Reworking a nanobody interface on the nucleotide exchange factor GrpE

The target is GrpE from Lactobacillales, possibly one domain of it. GrpE helps the chaperone DnaK exchange its nucleotide.

Target, GrpE: ISNIQKRNAKERQDAAKYRSQSLAQNLLNVIDNLERAIASPSESEDAQNLKKGIEMVYESFLYALKEEGIEEIDALDQPFDPTLHHAVQTVPVEEGQEADLVVQVYQKGYKLKDRVLRPAMVIVSQ

Binder, the starting nanobody: QVQLVESGGGLVQAGGSLRLSCAASGSDLSLYASGWYRQAPGKQRELVAAIASNGRTIYADSVKGRFTLSRDNAKNTVYLQMNSLKPEDTAVYYCNVVTDGPYWGQGTQVTVSS

Co-folded model of the target and the binder:
């Protein structure tokens, strides 16, 4: 009975730990679209001021996600890790460059604590 | 469960065009990266073109300027328009979407004769 109680407590802990997973996965598209809007060219002073306001909202949004345990997967200049990264393309290792490094991030990946929500989409030296 | 169905492959003469389609079910392509890979006999699978959830595209150098990738979110379908086809484009073309991991279609054969 003690073993059953320990298992049930762990299952409740896991459910609570990852309860935001479904919402977090759907919010990744919002992060991507905000980044696209921020990267768009701004020519008028009003557009530049609005863009600066959007950047502040974006940073606040990322901070709120991080407080819930949702974080960007480290990718650029890291060793390629197939549990965290998905290689869309490989490029030849250049002289003096190490193999199996992430040399470019095509699309950011995110994790909820230790669960991958979406891998980083990367280009890897080979 | 994610299911991807490719169509539009076939035999075409060099210089010709084909349009590949990949219809997805069980996943919303607008939320994830998707695209096309190809594998010729005796070679490893290689990227042809990919589109990120935000619409950003990436192309293999060998197809830039000849191939155009697009996505129709209403139809949950990605397309690959292949123009100025060359014999070296001959391969099985696979559609892909990456949600929590990669999912692949069964592939469609493209053969370009000289």
């Amino acid at each position: 009975i003690s073993n059953i109680q320990k298992r049930n407590a762990k299952e409740r802990q896991d459910a609570a730990k990852y309860r935001s997973q479904s919402l977090a996965q759907n919010l990744l598209n919002v992060i991507d679209n905000l980044e696209r809007a921020i990267a768009s060219p701004s020519e008028s002073e009003d557009a530049q001021n609005l863009k600066k306001g959007i950047e502040m909202v974006y940073e606040s949004f990322l901070y709120a996600l991080k407080e819930e345990g949702i974080e960007e997967i480290d990718a650029l200049d890291q060793p390629f890790d197939p549990t965290l990264h998905h290689a869309v393309q490989t490029v030849p290792v250049e002289e003096g460059q190490e193999a199996d490094l992430v040399v470019q991030v095509y699309q950011k990946g995110y994790k909820l604590k230790d669960r991958v929500l979406r891998p980083a989409m990367v280009i890897v030296s080979q | 469960q994610v299911q991807l169905v490719e169509s539009g492959g076939g035999l075409v003469q060099a210089g010709g065009s084909l349009r590949l389609s990949c219809a997805a079910s069980g996943s919303d392509l607008s939320l994830y990266a998707s695209g096309w890979y190809r594998q010729a006999p005796g070679k490893q699978r290689e990227l042809v073109a990919a589109i990120a959830s935000n619409g950003r595209t990436i192309y293999a150098d060998s197809v830039k300027g000849r191939f155009t990738l697009s996505r129709d979110n209403a139809k949950n379908t990605v397309y690959l328009q292949m123009n100025s086809l060359k014999p070296e484009d001959t391969a099985v073309y696979y559609c892909n979407v990456v949600t929590d991991g990669p999912y692949w279609g069964q592939g469609t054969q493209v053969t370009v004769s000289s």

Numbering is sequential along each chain shown, not an antibody scheme. The structures are computed models, and every effect described here is read from a structure prediction model's score for the interface, not from an experiment.

The site joins two surfaces of GrpE. One is a helical face with Gln25, Asn26, Leu28, Asn29, Asp32 and Arg36. The other is a strand region with His86, Val88, Gln89, Tyr106, Gln107, Arg118 and Met121, flanked by Pro119 in a loop. In the starting model, the nanobody's CDR2 runs along Tyr106 and reaches Asp32, its CDR3 covers His86, and its CDR1 meets Asn29 and Met121.

The first mutant is S53L/V98A. In CDR2, the binder's Ser53 hydrogen-bonds to the target's Asp32, and its backbone bonds to Gln107. In CDR3, Val98 rests against His86, Pro119 and Met121. The mutant ranks far worse, and the model no longer finds a convincing placement for it. Leu53 cannot replace the side-chain hydrogen bond and Ala98 offers less surface, so either loss may contribute.

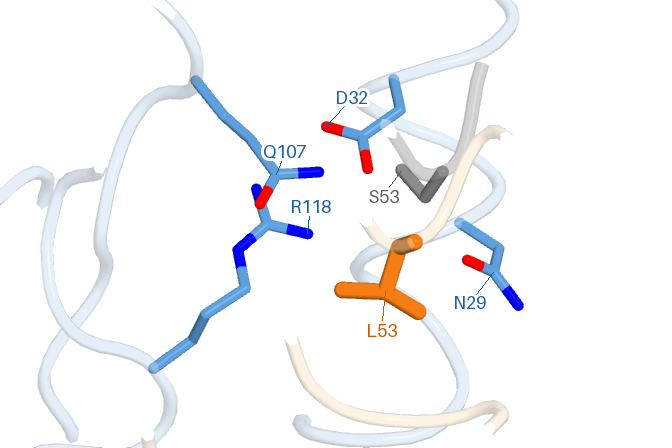
S53L with the target's Asn29, Asp32, Gln107 and Arg118; old side chain gray, new one orange, target residues blue. Here and below, any dashes link polar atoms that lie close in one sampled model; only those that persist from model to model count as bonds in the text.

Next comes I58L/P102N, on the unchanged starting design. Ile58, in CDR2, lies against the target's Tyr106, while Pro102, in CDR3, touches His86. This mutant is predicted to bind about as well as its parent, and is not carried forward. Leu58 still covers Tyr106, but Asn102 only grazes His86. The likely reason is that leucine is as greasy as isoleucine and nearly the same shape.

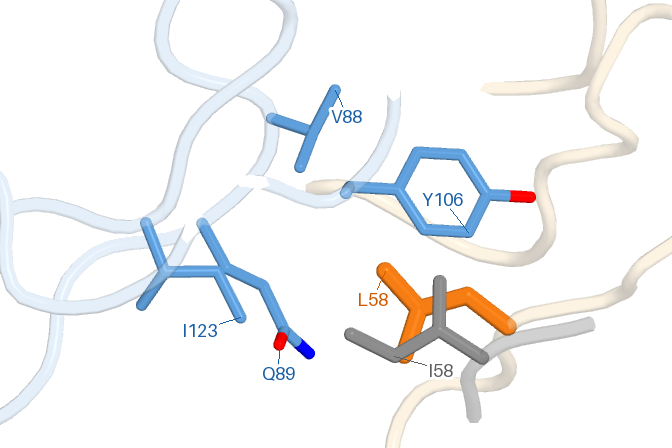
I58L beside the target's Val88, Gln89, Tyr106 and Ile123.

The mutant S53K/I58Y/V98I changes three contact residues: Ser53 with its bonds to Asp32 and Gln107, Ile58 against Tyr106, and Val98 against His86, Pro119 and Met121. Predicted affinity decreases sharply, and the binding pose is lost. Lys53 could in principle attract the acidic Asp32, but that is evidently not enough here. All three side chains grow, so crowding is a plausible cause, though no single substitution can be blamed.

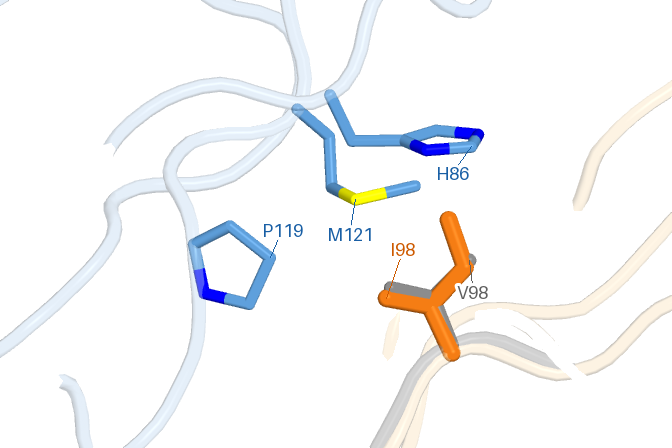
V98I laid onto the earlier design's pose, with the target's His86, Pro119 and Met121.

In S53L/Y59L, Leu53 again replaces the serine that bonds to Asp32 and Gln107. Tyr59, at the end of CDR2, merely brushes the target's Gln89. The mutant is predicted to bind far worse, again without a reliable pose. The loss of a polar side chain facing Asp32 fits this result, but Y59L may also matter.

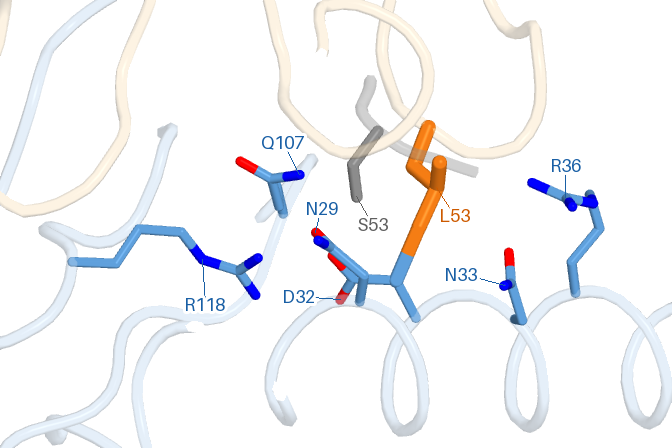
S53L with the target's Asn29, Asp32, Asn33, Arg36, Gln107 and Arg118.

The mutant D28K/L31I moves to CDR1. Asp28 has no lasting contact with the target, and Leu31 sits against Asn29. This one ranks better and becomes the best design so far. Ile31 now lies against the target's Leu28, and its backbone bonds to Arg118. Nearby, Ser30 gains a hydrogen bond to Asn29 and the backbone of Ala33 one to Gln107, while Ala50 and Ala52 lose backbone bonds to Tyr106. Greasy contact between Ile31 and Leu28 probably helps. Lys28 still touches nothing lasting, so its share is unclear.

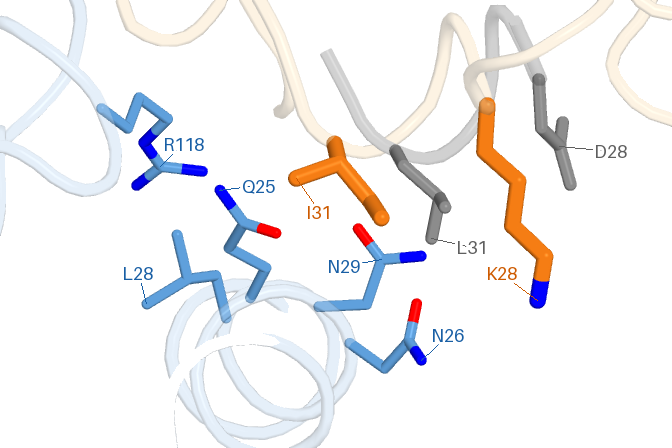
L31I and D28K with the target's Gln25, Asn26, Leu28, Asn29 and Arg118.

On this new parent, A52M/S53Q/I58V alters three neighbors in CDR2. Ala52 grazes Tyr106, Gln107 and Met121. Ser53 now hydrogen-bonds to Asp32, Gln107 and Arg118, and Ile58 nestles among Val88, Gln89, Tyr106 and Ile123. The mutant ranks far worse, with no dependable pose. Gln53 keeps polarity but adds length, which may not fit where serine does; the other two substitutions could share the blame.

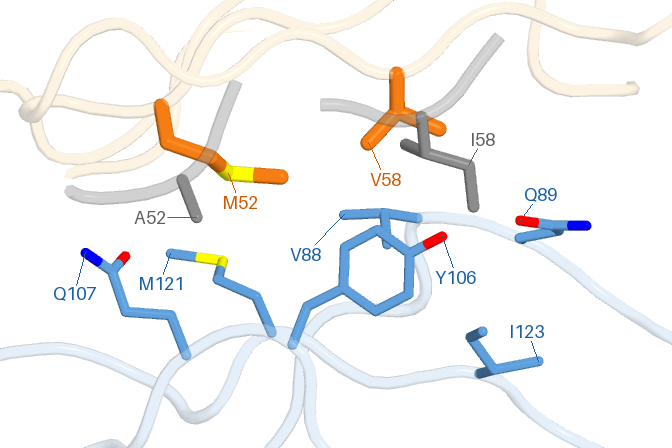
I58V and A52M with the target's Val88, Gln89, Tyr106, Gln107, Met121 and Ile123.

S34T/R56G pairs a CDR1 residue that makes no lasting target contact, Ser34, with a CDR2 residue that lies across Tyr106, Arg56. Predicted affinity falls steeply. Gly56 has no side chain to cover Tyr106, and Ser30 loses its bond to Asn29, yet Ile31 and Val98 pick up contacts with Asn29 and Met121. The contacts do not account for so large a drop.

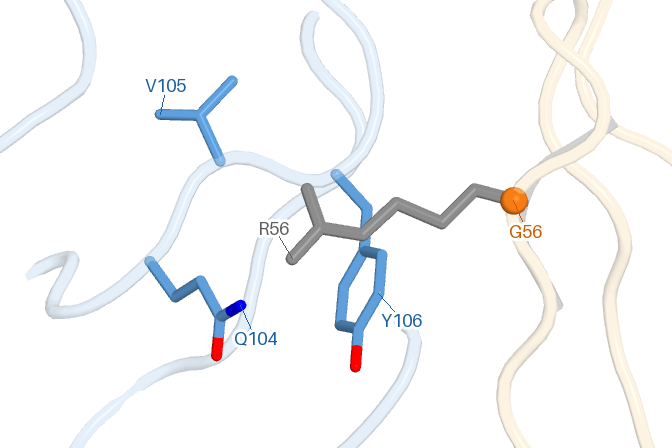
R56G with the target's Gln104, Val105 and Tyr106.

A50Y/R56G removes the same arginine, but also replaces Ala50, a small CDR2 residue that grazes Val88 and Met121. Here the prediction is about level with the parent, which remains the best design so far. Tyr50 lies against both Val88 and Met121, while Gly56 leaves Tyr106 uncovered. The larger aromatic surface at 50 may offset what is lost at 56.

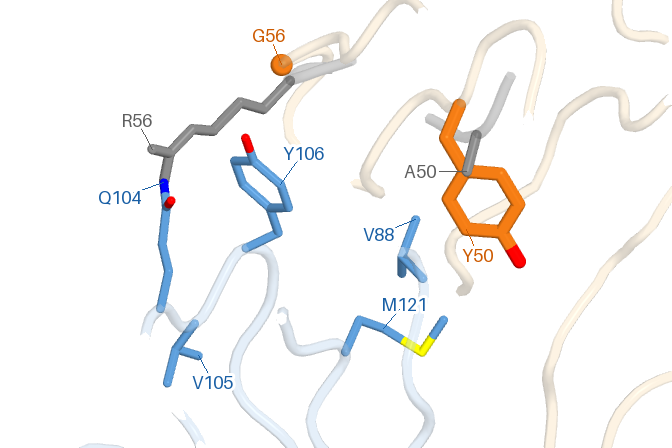
A50Y and R56G with the target's Val88, Gln104, Val105, Tyr106 and Met121.

In Y32D/A33G/Y59D, three contacts are at stake: Tyr32 against Arg118, Ala33 against Met121 with a backbone bond to Gln107, and the backbone bond from Tyr59 to Gln89. The mutant is predicted to bind far worse. Asp32 of the binder does form a salt bridge with Arg118, but Gly33 only skims Gln107 and Met121, and Asp59 loses its contact. One new charge pair apparently cannot make up for the combined losses.

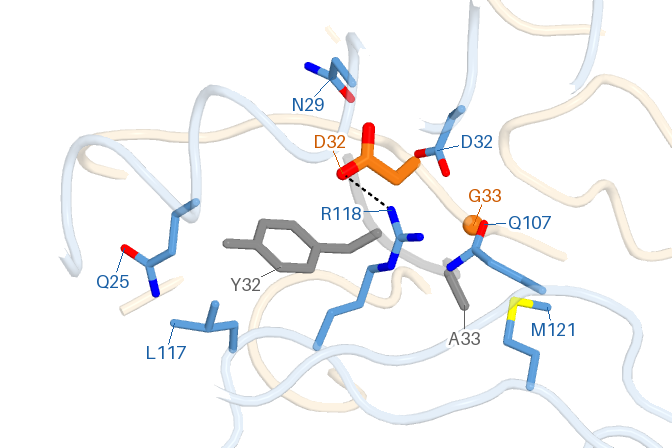
Y32D and A33G with the target's Gln25, Asn29, Asp32, Gln107, Leu117, Arg118 and Met121.

I51Y/R56I/T57M is another CDR2 mutant. Ile51 lightly touches Met121, Arg56 covers Tyr106, and Thr57 only brushes Tyr106. It ranks far worse, and the model cannot place it with confidence. Tyrosine is much larger than isoleucine, so position 51 may lack room, but the three effects are not separated.

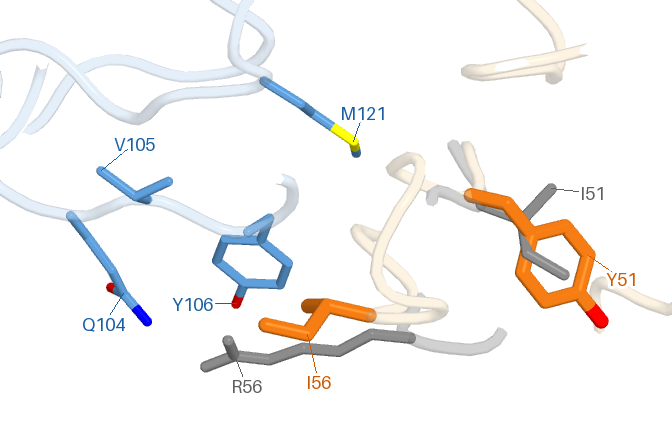
R56I and I51Y laid onto the earlier design's pose, with the target's Gln104, Val105, Tyr106 and Met121.

With N54S/R56Q, the residues concerned are Asn54, which grazes Arg36 and Tyr106, and Arg56, which covers Tyr106. Predicted affinity is essentially unchanged, and the parent is kept. Gln56 still lies over Tyr106, and the backbone of Ser54 bonds to Arg36. A long polar side chain without charge seems sufficient at 56.

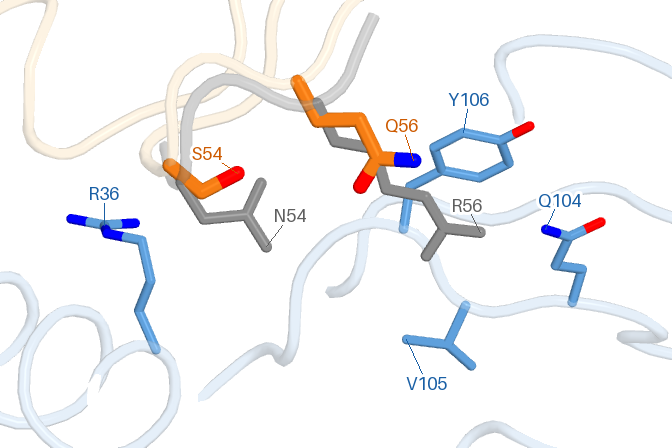
R56Q and N54S with the target's Arg36, Gln104, Val105 and Tyr106.

I51N/T99L returns to Ile51 near Met121 and adds Thr99, a CDR3 residue that skims Leu117, Arg118 and Pro119. The mutant ranks far worse and has no trustworthy pose. Polar Asn51 is a poor chemical match for Met121, which may contribute, but Leu99 cannot be ruled out.

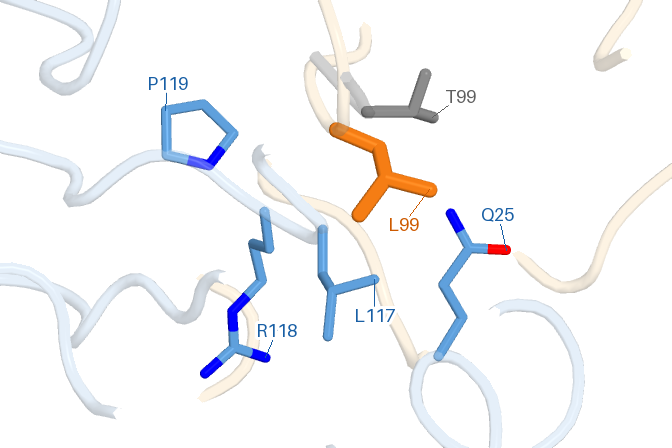
T99L laid onto the earlier design's pose, with the target's Gln25, Leu117, Arg118 and Pro119.

S30D/A33K/R56L changes Ser30, hydrogen-bonded to Asn29; Ala33, which touches Met121 and bonds through its backbone to Gln107; and Arg56 over Tyr106. Predicted affinity drops heavily, and the pose dissolves. Lys33 puts a long, charged chain where a small one met greasy Met121, a likely but unproven cause.

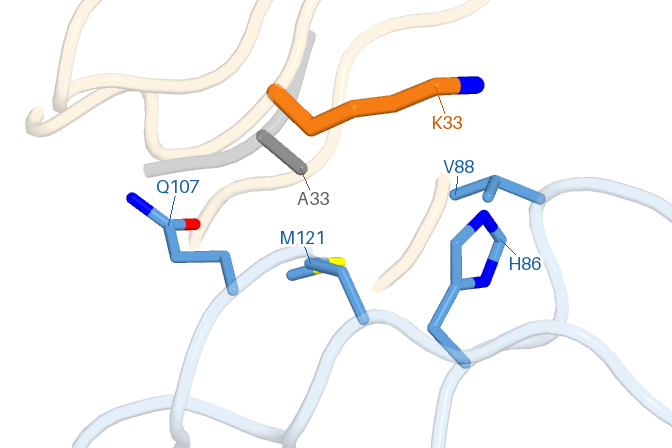
A33K with the target's His86, Val88, Gln107 and Met121.

S30R/A50Y/A52L replaces Ser30, still bonded to Asn29, and two small CDR2 residues: Ala50, grazing Val88 and Met121, and Ala52, grazing Tyr106, Gln107 and Met121. This mutant is predicted to bind better and becomes the best design so far. Tyr50 hydrogen-bonds to His86 and lies against Val88, while Leu52 covers Tyr106, Gln107 and Met121. Tyr32 also gains bonds to Gln25 and Gln107, though Ile31 loses its contacts with Leu28 and Arg118. The fuller greasy surface probably helps; Arg30 only skims the helix, and its contribution is unresolved.

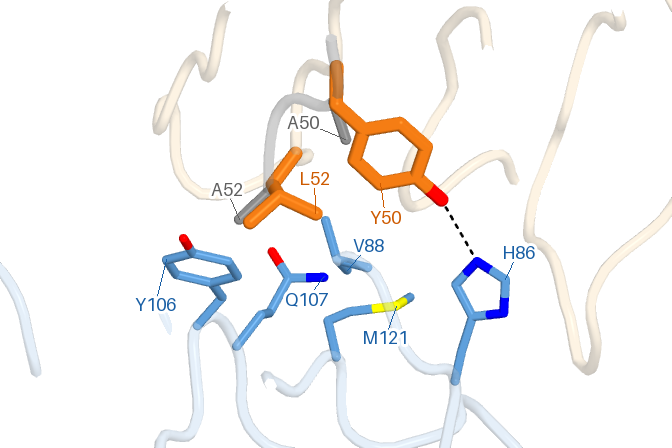
A52L and A50Y with the target's His86, Val88, Tyr106, Gln107 and Met121.

On that parent, Y32H/Y50F/N96Q modifies three residues that hydrogen-bond to the target. Tyr32 reaches the backbone of Gln25 and also touches Leu28 and Arg118; Tyr50 and the CDR3 residue Asn96 both bond to His86. The mutant ranks worse. His32 bonds to the backbone of Leu117 instead and leaves Leu28, Phe50 keeps its greasy contact but not its hydrogen bond, and Gln96 retains its bond. The missing hydroxyl at 50 is one plausible cost.

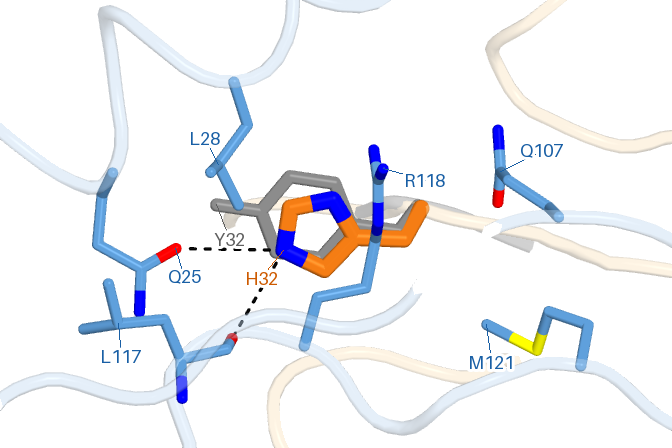
Y32H with the target's Gln25, Leu28, Gln107, Leu117, Arg118 and Met121.

A33E/L52F/N96Y affects Ala33 against Met121, Leu52 over Tyr106, Gln107 and Met121, and Asn96 bonded to His86. It is predicted to bind worse, and the whole pose shifts. Glu33 gains a salt bridge with Arg118 and a bond to Gln107, Phe52 keeps the old contacts, and Tyr96 lies against His86 and Pro119. Added bulk at all three positions may force the shift.

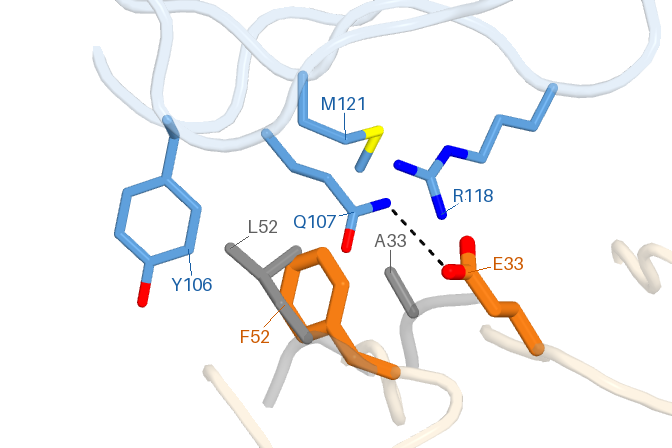
L52F and A33E with the target's Tyr106, Gln107, Arg118 and Met121.

S53Y/D100F replaces Ser53, which bonds to Gln107 through both side chain and backbone, and Asp100, a CDR3 residue that brushes Gln25, Val116, Leu117 and Pro119. Predicted affinity decreases. Tyr53 touches Leu28 and Asn29 and keeps only the backbone bond, while Phe100 meets Leu117. Leu52 loses Met121, so the new aromatic contacts may come at the expense of older ones.

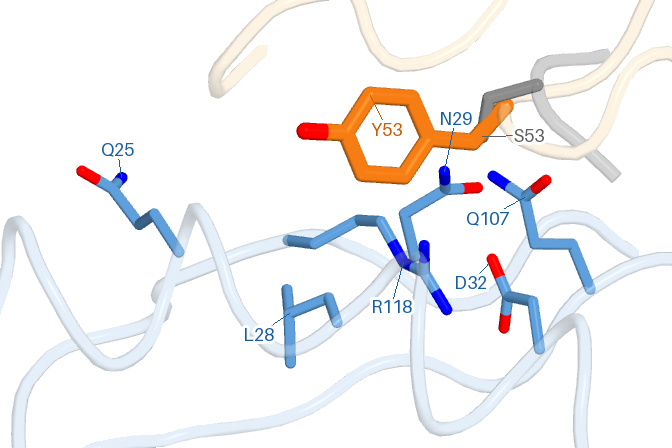
S53Y with the target's Gln25, Leu28, Asn29, Asp32, Gln107 and Arg118.

The overall best is therefore the design carrying D28K/S30R/L31I/A50Y/A52L, which is predicted to bind far better than the starting nanobody.

Final nanobody: QVQLVESGGGLVQAGGSLRLSCAASGSKLRIYASGWYRQAPGKQRELVAYILSNGRTIYADSVKGRFTLSRDNAKNTVYLQMNSLKPEDTAVYYCNVVTDGPYWGQGTQVTVSS

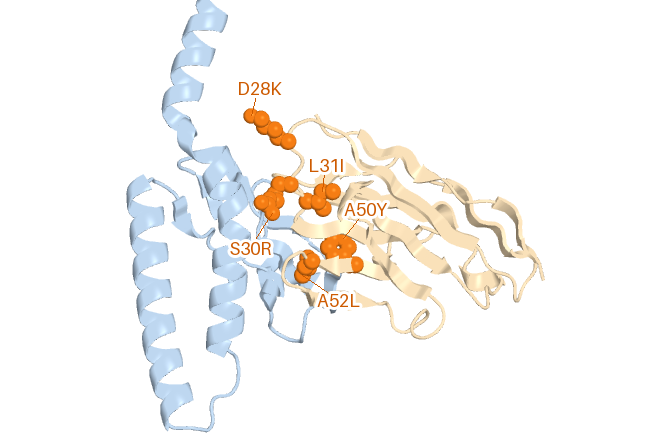
The whole final complex, target pale blue and binder pale orange, with the side chains that differ from the start as orange spheres.

What the predictions favor is a greasy CDR2 center edged with hydrogen bonds. Position 50 suits tyrosine, which can cover Val88 and bond to His86. Position 52 suits leucine over Tyr106, Gln107 and Met121; methionine and phenylalanine appear only in mutants that rank lower. Position 53 is best left as serine, since leucine, lysine, glutamine and tyrosine all come with losses, though always alongside other substitutions.

Around this center, the predictions favor a small alanine at 33, tyrosine at 32, isoleucine at 51 and valine at 98. Every replacement tried at these positions belongs to a mutant that ranks worse, but none was tested alone. Asn96 supplies a bond to His86 that glutamine can also make, so that bond alone does not secure the interface.

Other positions are more forgiving. Leucine can stand in for Ile58, asparagine for Pro102 and serine for Asn54. Arg56 can become glutamine, or even glycine when Tyr50 is present. The things to avoid are bulk at 53, charge at 33 and the assumption that a new salt bridge with Arg118 will pay for lost packing: both mutants that gain one rank worse.